The target is a cation transporter from Thermaceae, possibly just one domain of it.

Target sequence: MTPETSIRVGYLAVSGLTCADCAEEVQEALLEAEGVRMAAVFPEEGLAAVAYAPKITRRANLLLLVKAAAITHGRDYQAGWMGSRRMLGGEE

Starting nanobody, numbered sequentially rather than by an antibody scheme: QVQLVESGGGLVQPGGSLRLSCAASGSTSGIVKMGWYRQAPGEQRESVASMILGVPPFYADSVKGRFTISRDNAKNTVALQMNSLKPEDTAVYYCHAETYVGRRQYSYWGQGTQVTVSS

A model of the two together, with the target as the first chain:
């Protein structure tokens, strides 16, 4: 049996998603981090949700990846950390 | 694939209330967002309210304080309580769900339910 890695869902407040490709750019950037299982971006709500393993990657790295994507694509979007919750086991 | 079934639309007088309900069935484990959009004749479809897992609900400014979205995660149902209805709320209301599978996003829509607010 493979050891289970603890997974959390991190929530990022994301602003400046004003272009057609901006949400996809943020999603792709987050998925590049090791230990990110899923990344969903909701531009109308100004929100991203990231399922990740905190033992493999940290919230600061996720924020830096969004900032790097904005620089790479010449955009003004940015992200801030809103919080996280445990994904498995049903606790919130 | 997700199927959405709506109920609760109808005709109501200004100031009245209606409660819309939507049940999701099928491959529901991947649903990350459920919500409601509406479309009035001659207008584009607009977001009304949504729930994303783990965050407070989102509301369009035009319905804040009058509409309340709620979700029963165990039943994969979403409801929209609409109070203090105005003629401007007249529209077809669509249940909407989003899923993610890998990097692919899928949207699912209900058939729509008519809400008419008329004196």
């Amino acid at each position: 049996m493979t050891p289970e890695t603890s997974i959390r869902v991190g929530y990022l407040a994301v602003s400046g998603l004003t272009c057609a490709d901006c949400a996809e750019e943020v999603q792709e950037a987050l998925l590049e981090a090791e230990g990110v299982r899923m990344a969903a971006v909701f531009p109308e709500e100004g929100l991203a949700a990231v399922a990740y393993a905190p033992k493999i990657t940290r919230r600061a790295n996720l924020l830096l990846l969004v900032k790097a994507a904005a620089i790479t694509h010449g955009r003004d979007y940015q992200a801030g950390w809103m919080g996280s919750r445990r994904m498995l086991g049903g606790e919130e | 694939q997700v199927q959405l079934v709506e109920s609760g639309g109808g005709l109501v007088q200004p100031g009245g209330s209606l409660r819309l309900s939507c049940a999701a069935s099928g491959s529901t484990s991947g649903i990350v967002k459920m919500g409601w959009y509406r479309q009035a004749p001659g207008e584009q479809r607009e977001s009304v309210a949504s729930m994303i897992l783990g965050v407070p609900p989102f509301y369009a400014d035009s319905v804040k304080g009058r509409f309340t979205i709620s979700r029963d995660n165990a039943k994969n149902t979403v409801a929209l309580q609409m109070n203090s209805l105005k003629p401007e709320d007249t529209a077809v209301y669509y249940c909407h769900a989003e899923t993610y599978v890998g990097r692919r996003q899928y949207s699912y829509w209900g058939q729509g339910t008519q809400v008419t607010v008329s004196s």

Every structure and binding outcome here is predicted by computer, not measured.

## Trial 1: Arg103

Q: With the replacement R103S in CDR3, would the binder hold the target more firmly?

A: No, less firmly, by prediction. Arg103 rests against the target's Leu31. Serine keeps that contact and adds a backbone hydrogen bond to target Gln27, but its short side chain probably covers the leucine less well. The starting sequence remains the working design.

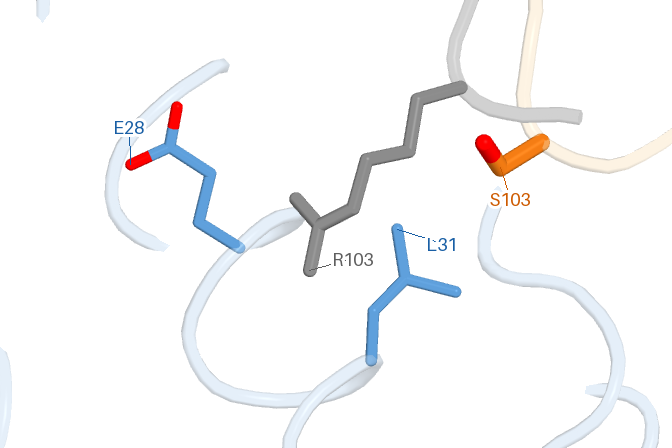
R103S near target Glu28 and Leu31, with the old side chain gray, the new one orange and target residues blue. In every panel, a dashed line is a polar contact in that particular model; only those that persist from model to model count as bonds in the text.

## Trial 2: Leu53

Q: After L53A in CDR2, does binding go down?

A: Yes, predicted binding falls, and no reliable pose emerges. Leu53 hydrogen-bonds through its backbone to the target's Tyr11. Alanine could do the same, so that contact does not explain the loss. Leucine stays.

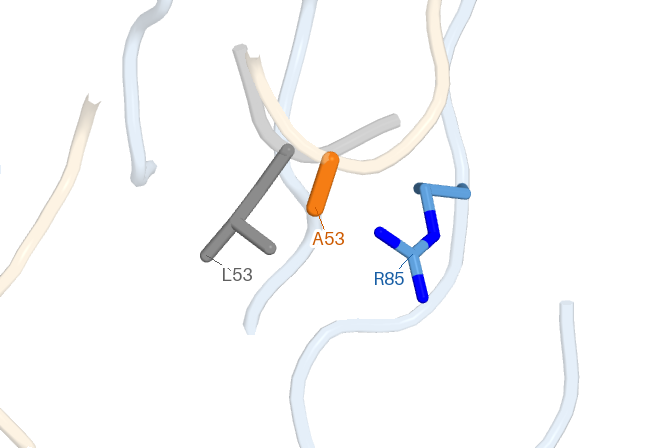
L53A laid onto the earlier design's pose, near target Arg85.

## Trial 3: Pro56

Q: What is P56F in CDR2 likely to do to binding?

A: Likely enhance it, the prediction says. Proline has no lasting contact, whereas phenylalanine reaches the target's Tyr11, Leu47 and Met82, a largely nonpolar patch suited to a ring.

The pose shifts too. Binder Leu53 trades its hydrogen bond for packing against target Tyr11 and Ala49, and binder Gly102 pairs backbones with target Arg37. The binder's Ser50 loses its bond to target Glu45, and its Val55 eases off Tyr11. P56F joins the working design.

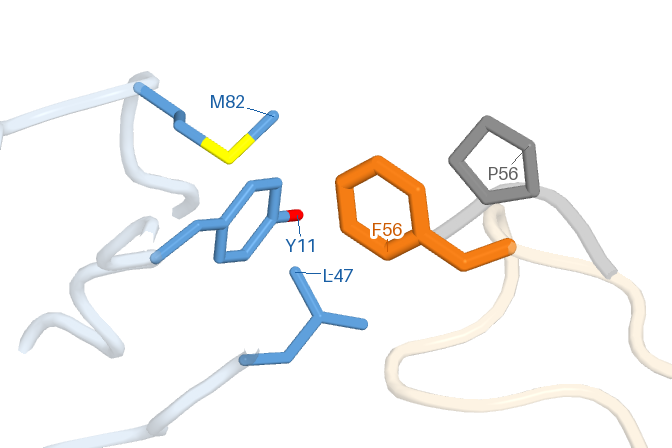
P56F with target Tyr11, Leu47 and Met82.

## Trial 4: Phe56

Q: Is F56L bad news for binding?

A: Yes, predicted binding suffers. Leucine keeps the target's Tyr11 but loses Leu47 and Met82. The pose moves, restoring hydrogen bonds to target Glu44 and Glu45 while giving up contacts with Ala49, Met38 and Arg37. A broad ring seems to serve better than a smaller, branched group, and Phe56 stays.

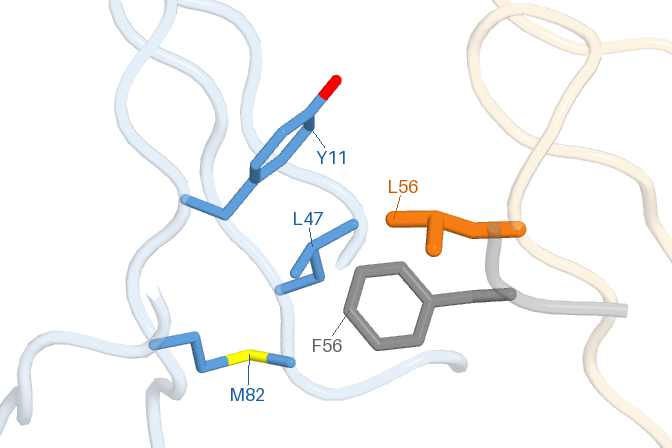
F56L with target Tyr11, Leu47 and Met82.

## Trial 5: Glu98

Q: Is the E98F variant, changed in CDR3, worse at binding than the working design?

A: Yes, it is predicted to be far worse, with no dependable pose. Glu98 only grazes the target's Phe42. Pairing two rings sounds attractive, but the added bulk may crowd the interface or disturb the loop. Glutamate is kept.

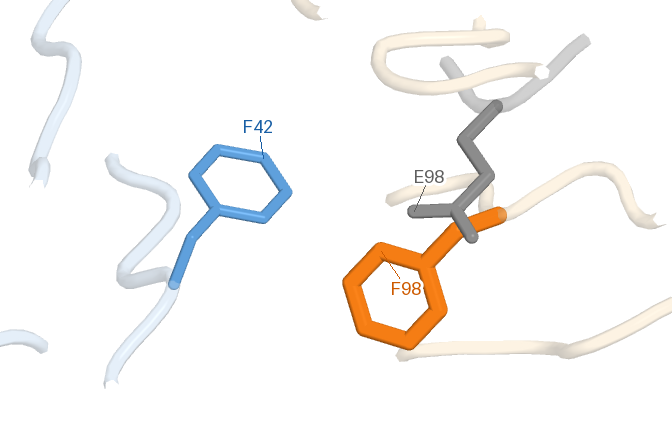
E98F beside target Phe42.

## Trial 6: Met34

Q: Would M34V in CDR1 give the binder a firmer hold?

A: No, the modelled hold is about as firm as before. Neither side chain keeps in contact with the target, and this position usually faces a nanobody's core. Met34 remains.

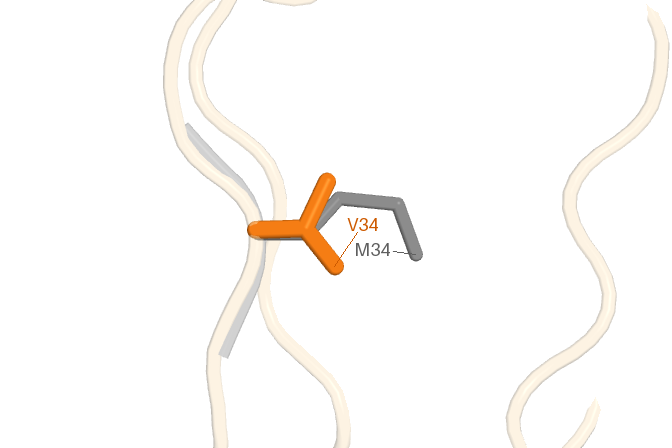
M34V, with no target residue close enough to draw.

## Trial 7: Gly102

Q: Does binding drop after G102N in CDR3?

A: No, predicted binding goes up instead. Glycine's backbone bonds to the backbone of target Arg37 and Ala39, while asparagine makes no stable contact.

The gain may come from the changed pose. Binder Tyr37 and Ser50 hydrogen-bond to target Glu44 and Glu45 respectively, and binder Lys33 settles against Glu45. In exchange, the binder loses Leu53's contact with target Ala49, Phe56's with Leu47 and Arg103's salt bridge to Glu28. G102N is carried forward.

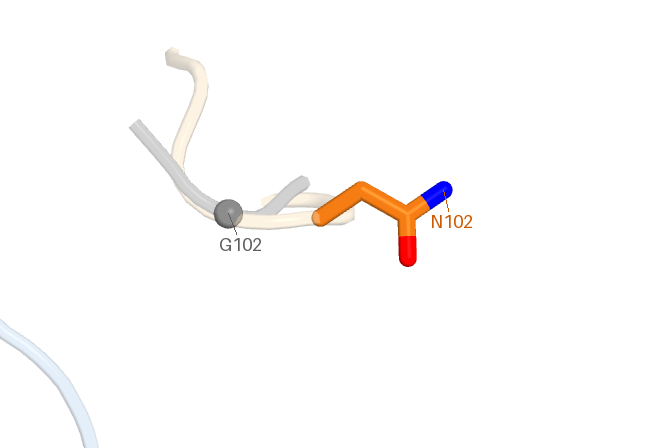
G102N, with the old binder laid onto the new pose and no target residue close enough to draw.

## Trial 8: Ser29

Q: What should S29D in CDR1 do to binding?

A: Likely nothing, according to the prediction. Neither serine nor the charged aspartate engages the target. Elsewhere, binder Gln105 takes over from Arg103 in hydrogen-bonding to target Gln27. The working design is unchanged.

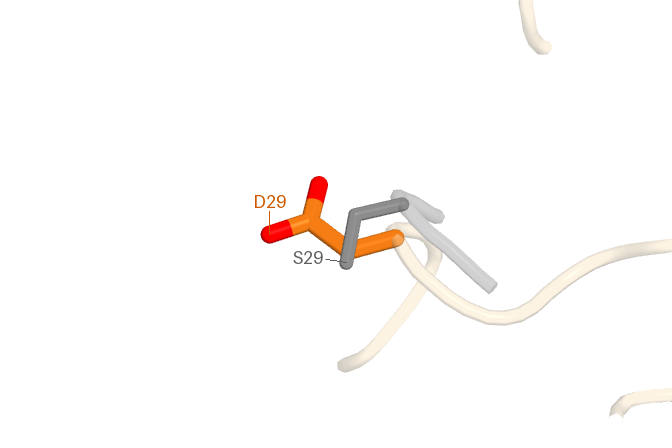
S29D, with no target residue within drawing range.

## Trial 9: Gln105

Q: Does Q105W in CDR3 spell trouble for binding?

A: Yes, predicted binding suffers badly, and no credible pose is found. Gln105 lies against the target's Ala40 and hydrogen-bonds to the backbone of its Val41. A slim amide fits close to this strand, where tryptophan is probably too bulky. Glutamine stays.

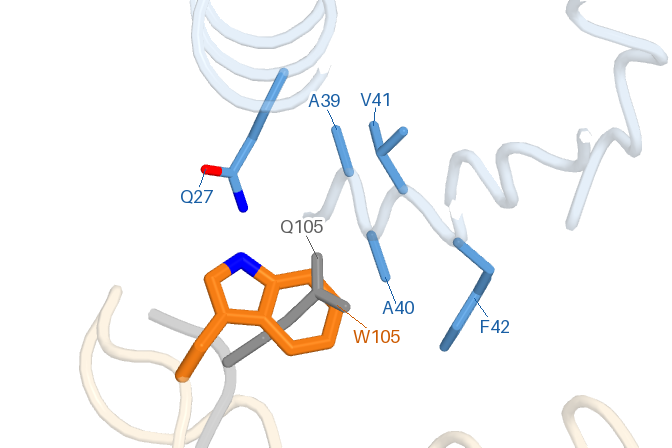
Q105W laid onto the earlier design's pose, with target Gln27, Ala39, Ala40, Val41 and Phe42.

## Trial 10: Tyr100

Q: Does the Y100F variant, changed in CDR3, bind worse than the working design?

A: No, it is predicted to bind better. Tyrosine contacts the target's Met38, Ala39 and Ala40 and hydrogen-bonds to the Ala39 backbone. Phenylalanine gives up that bond and Ala40 but gains Leu31, suggesting that a ring without a hydroxyl sits better on this greasy surface. Binder Gln105 also displaces Arg103 as the partner of target Gln27. Y100F enters the working design.

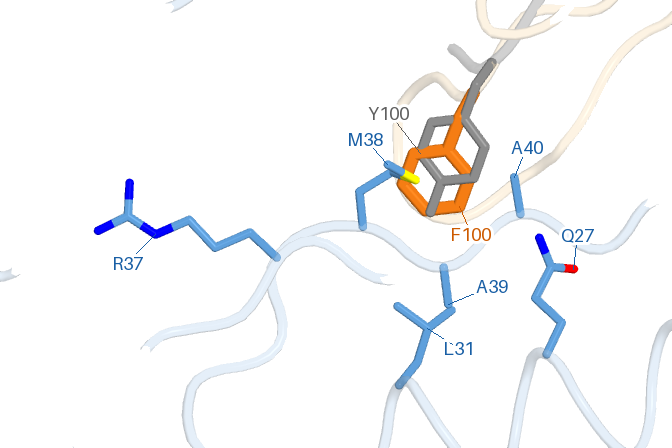
Y100F with target Gln27, Leu31, Arg37, Met38, Ala39 and Ala40.

## Trial 11: Ser50

Q: With S50D in CDR2, would the binder grip more firmly?

A: No, far less firmly in the prediction, which yields no trustworthy pose. Serine's hydroxyl can donate a hydrogen bond to the target's Glu45. Aspartate normally cannot, and its negative charge probably repels the glutamate. Ser50 is retained.

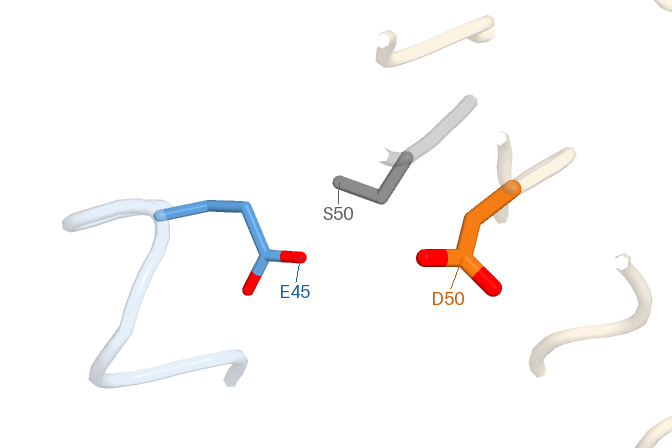
S50D beside target Glu45.

## Trial 12: Tyr106

Q: After Y106D in CDR3, does binding fall?

A: No, predicted binding stays level. Neither residue has a sustained target contact, which may be why swapping a ring for an acid matters so little. Tyr106 stays.

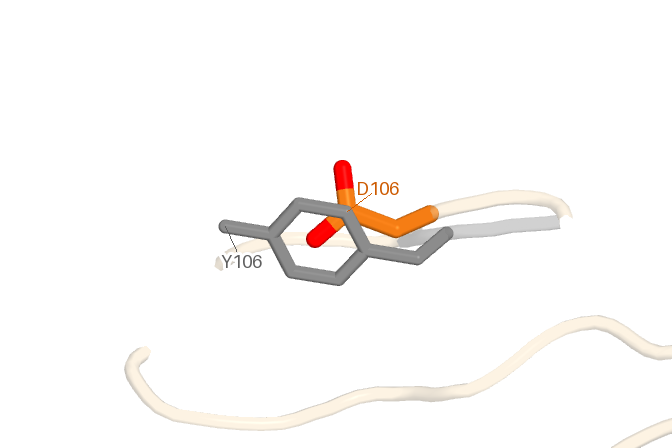
Y106D, with no target residue near enough to show.

## Trial 13: Ser107

Q: What is the likely effect of S107A in CDR3?

A: Little or no change in binding is predicted. The lost hydroxyl has no steady partner on the target, and alanine finds no contact either. Serine remains.

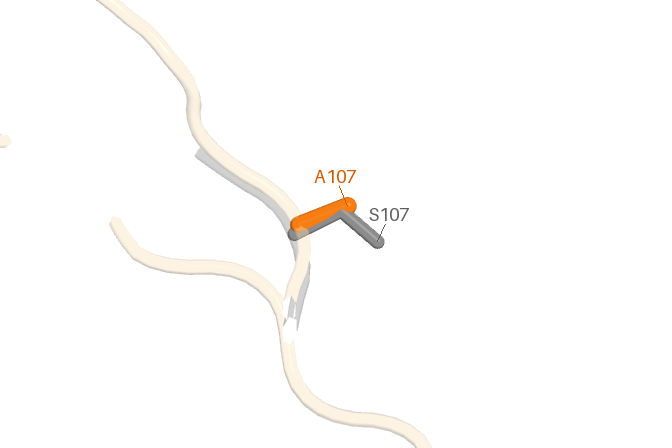
S107A, with no target residue close enough to appear.

## Trial 14: Phe100

Q: Is F100L bad news for binding?

A: Yes, computed binding declines. Phenylalanine spans the target's Leu31, Met38 and Ala39, but leucine reaches only Met38. The bond to target Gln27 also reverts from binder Gln105 to Arg103. Being nonpolar is apparently not enough without the ring's breadth, and Phe100 is kept.

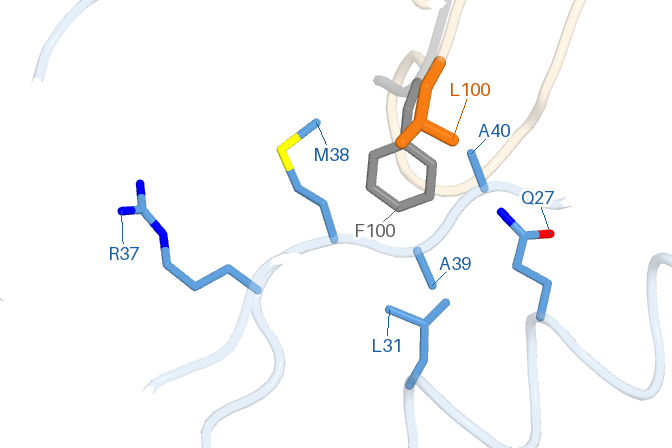
F100L with target Gln27, Leu31, Arg37, Met38, Ala39 and Ala40.

## Trial 15: Phe56

Q: Is the F56Y variant a weaker binder than the working design?

A: No, their predicted binding is comparable. In the current pose either ring leans on the target's Tyr11, and the added hydroxyl gains no hydrogen bond. Phe56 stays.

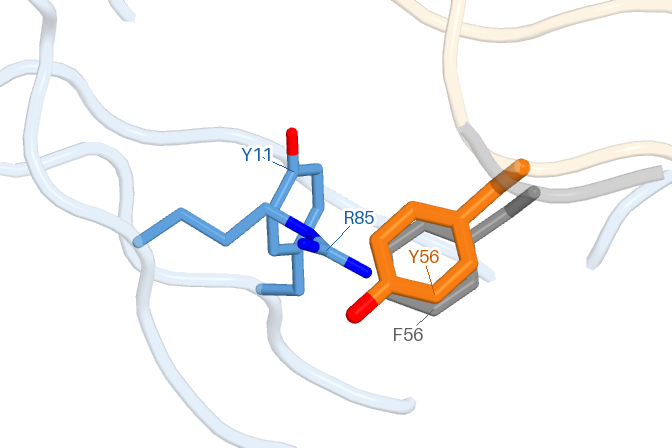
F56Y with target Tyr11 and Arg85.

## Trial 16: Val55

Q: Would V55F in CDR2 tighten the binder's hold?

A: No, the predicted hold is much the same. Valine just brushes the target's Tyr11 and Arg85. Phenylalanine lies against Arg85, but this seemingly peripheral contact brings no clear benefit, so Val55 remains.

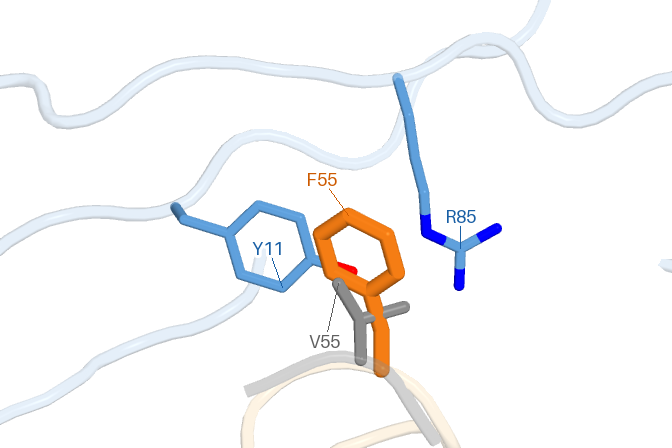
V55F with target Tyr11 and Arg85.

## What this target wants

The best design carries P56F, Y100F and G102N. It is predicted to bind far better than the start, with a confidently modelled interface.

Final sequence: QVQLVESGGGLVQPGGSLRLSCAASGSTSGIVKMGWYRQAPGEQRESVASMILGVFPFYADSVKGRFTISRDNAKNTVALQMNSLKPEDTAVYYCHAETFVNRRQYSYWGQGTQVTVSS

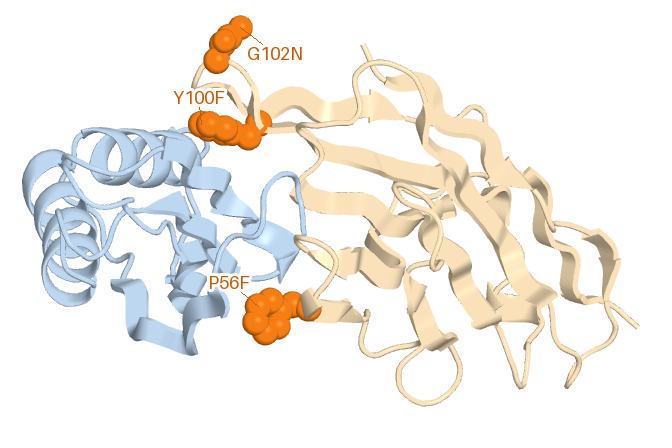
The final complex, with the target pale blue, the binder pale orange and side chains that differ from the start as orange spheres.

The predictions favor broad rings on the target's nonpolar patches. At binder position 100, phenylalanine covers target Leu31, Met38 and Ala39 and outdoes both tyrosine and leucine. At position 56, phenylalanine or tyrosine suits target Tyr11, which binder Leu53 also contacts. The binder's Val32, Ile52 and Phe58, never varied, supply further packing across target Phe42, Glu45 and Leu47.

The modelled interface meets the target's acids with donors and positive charge: binder Tyr37 at Glu44, and binder Ser50 and Lys33 at Glu45. In CDR3, the predictions favor slim, polar Gln105 by the target's Val41 backbone and long Arg103 over its Leu31. They also prefer asparagine to glycine at 102, apparently through its effect on the pose.

They disfavor an acid at binder position 50, bulky rings at 98 or 105, and shortened side chains at 53 or 103. The replacements tried at 29, 34, 55, 106 and 107 make little predicted difference.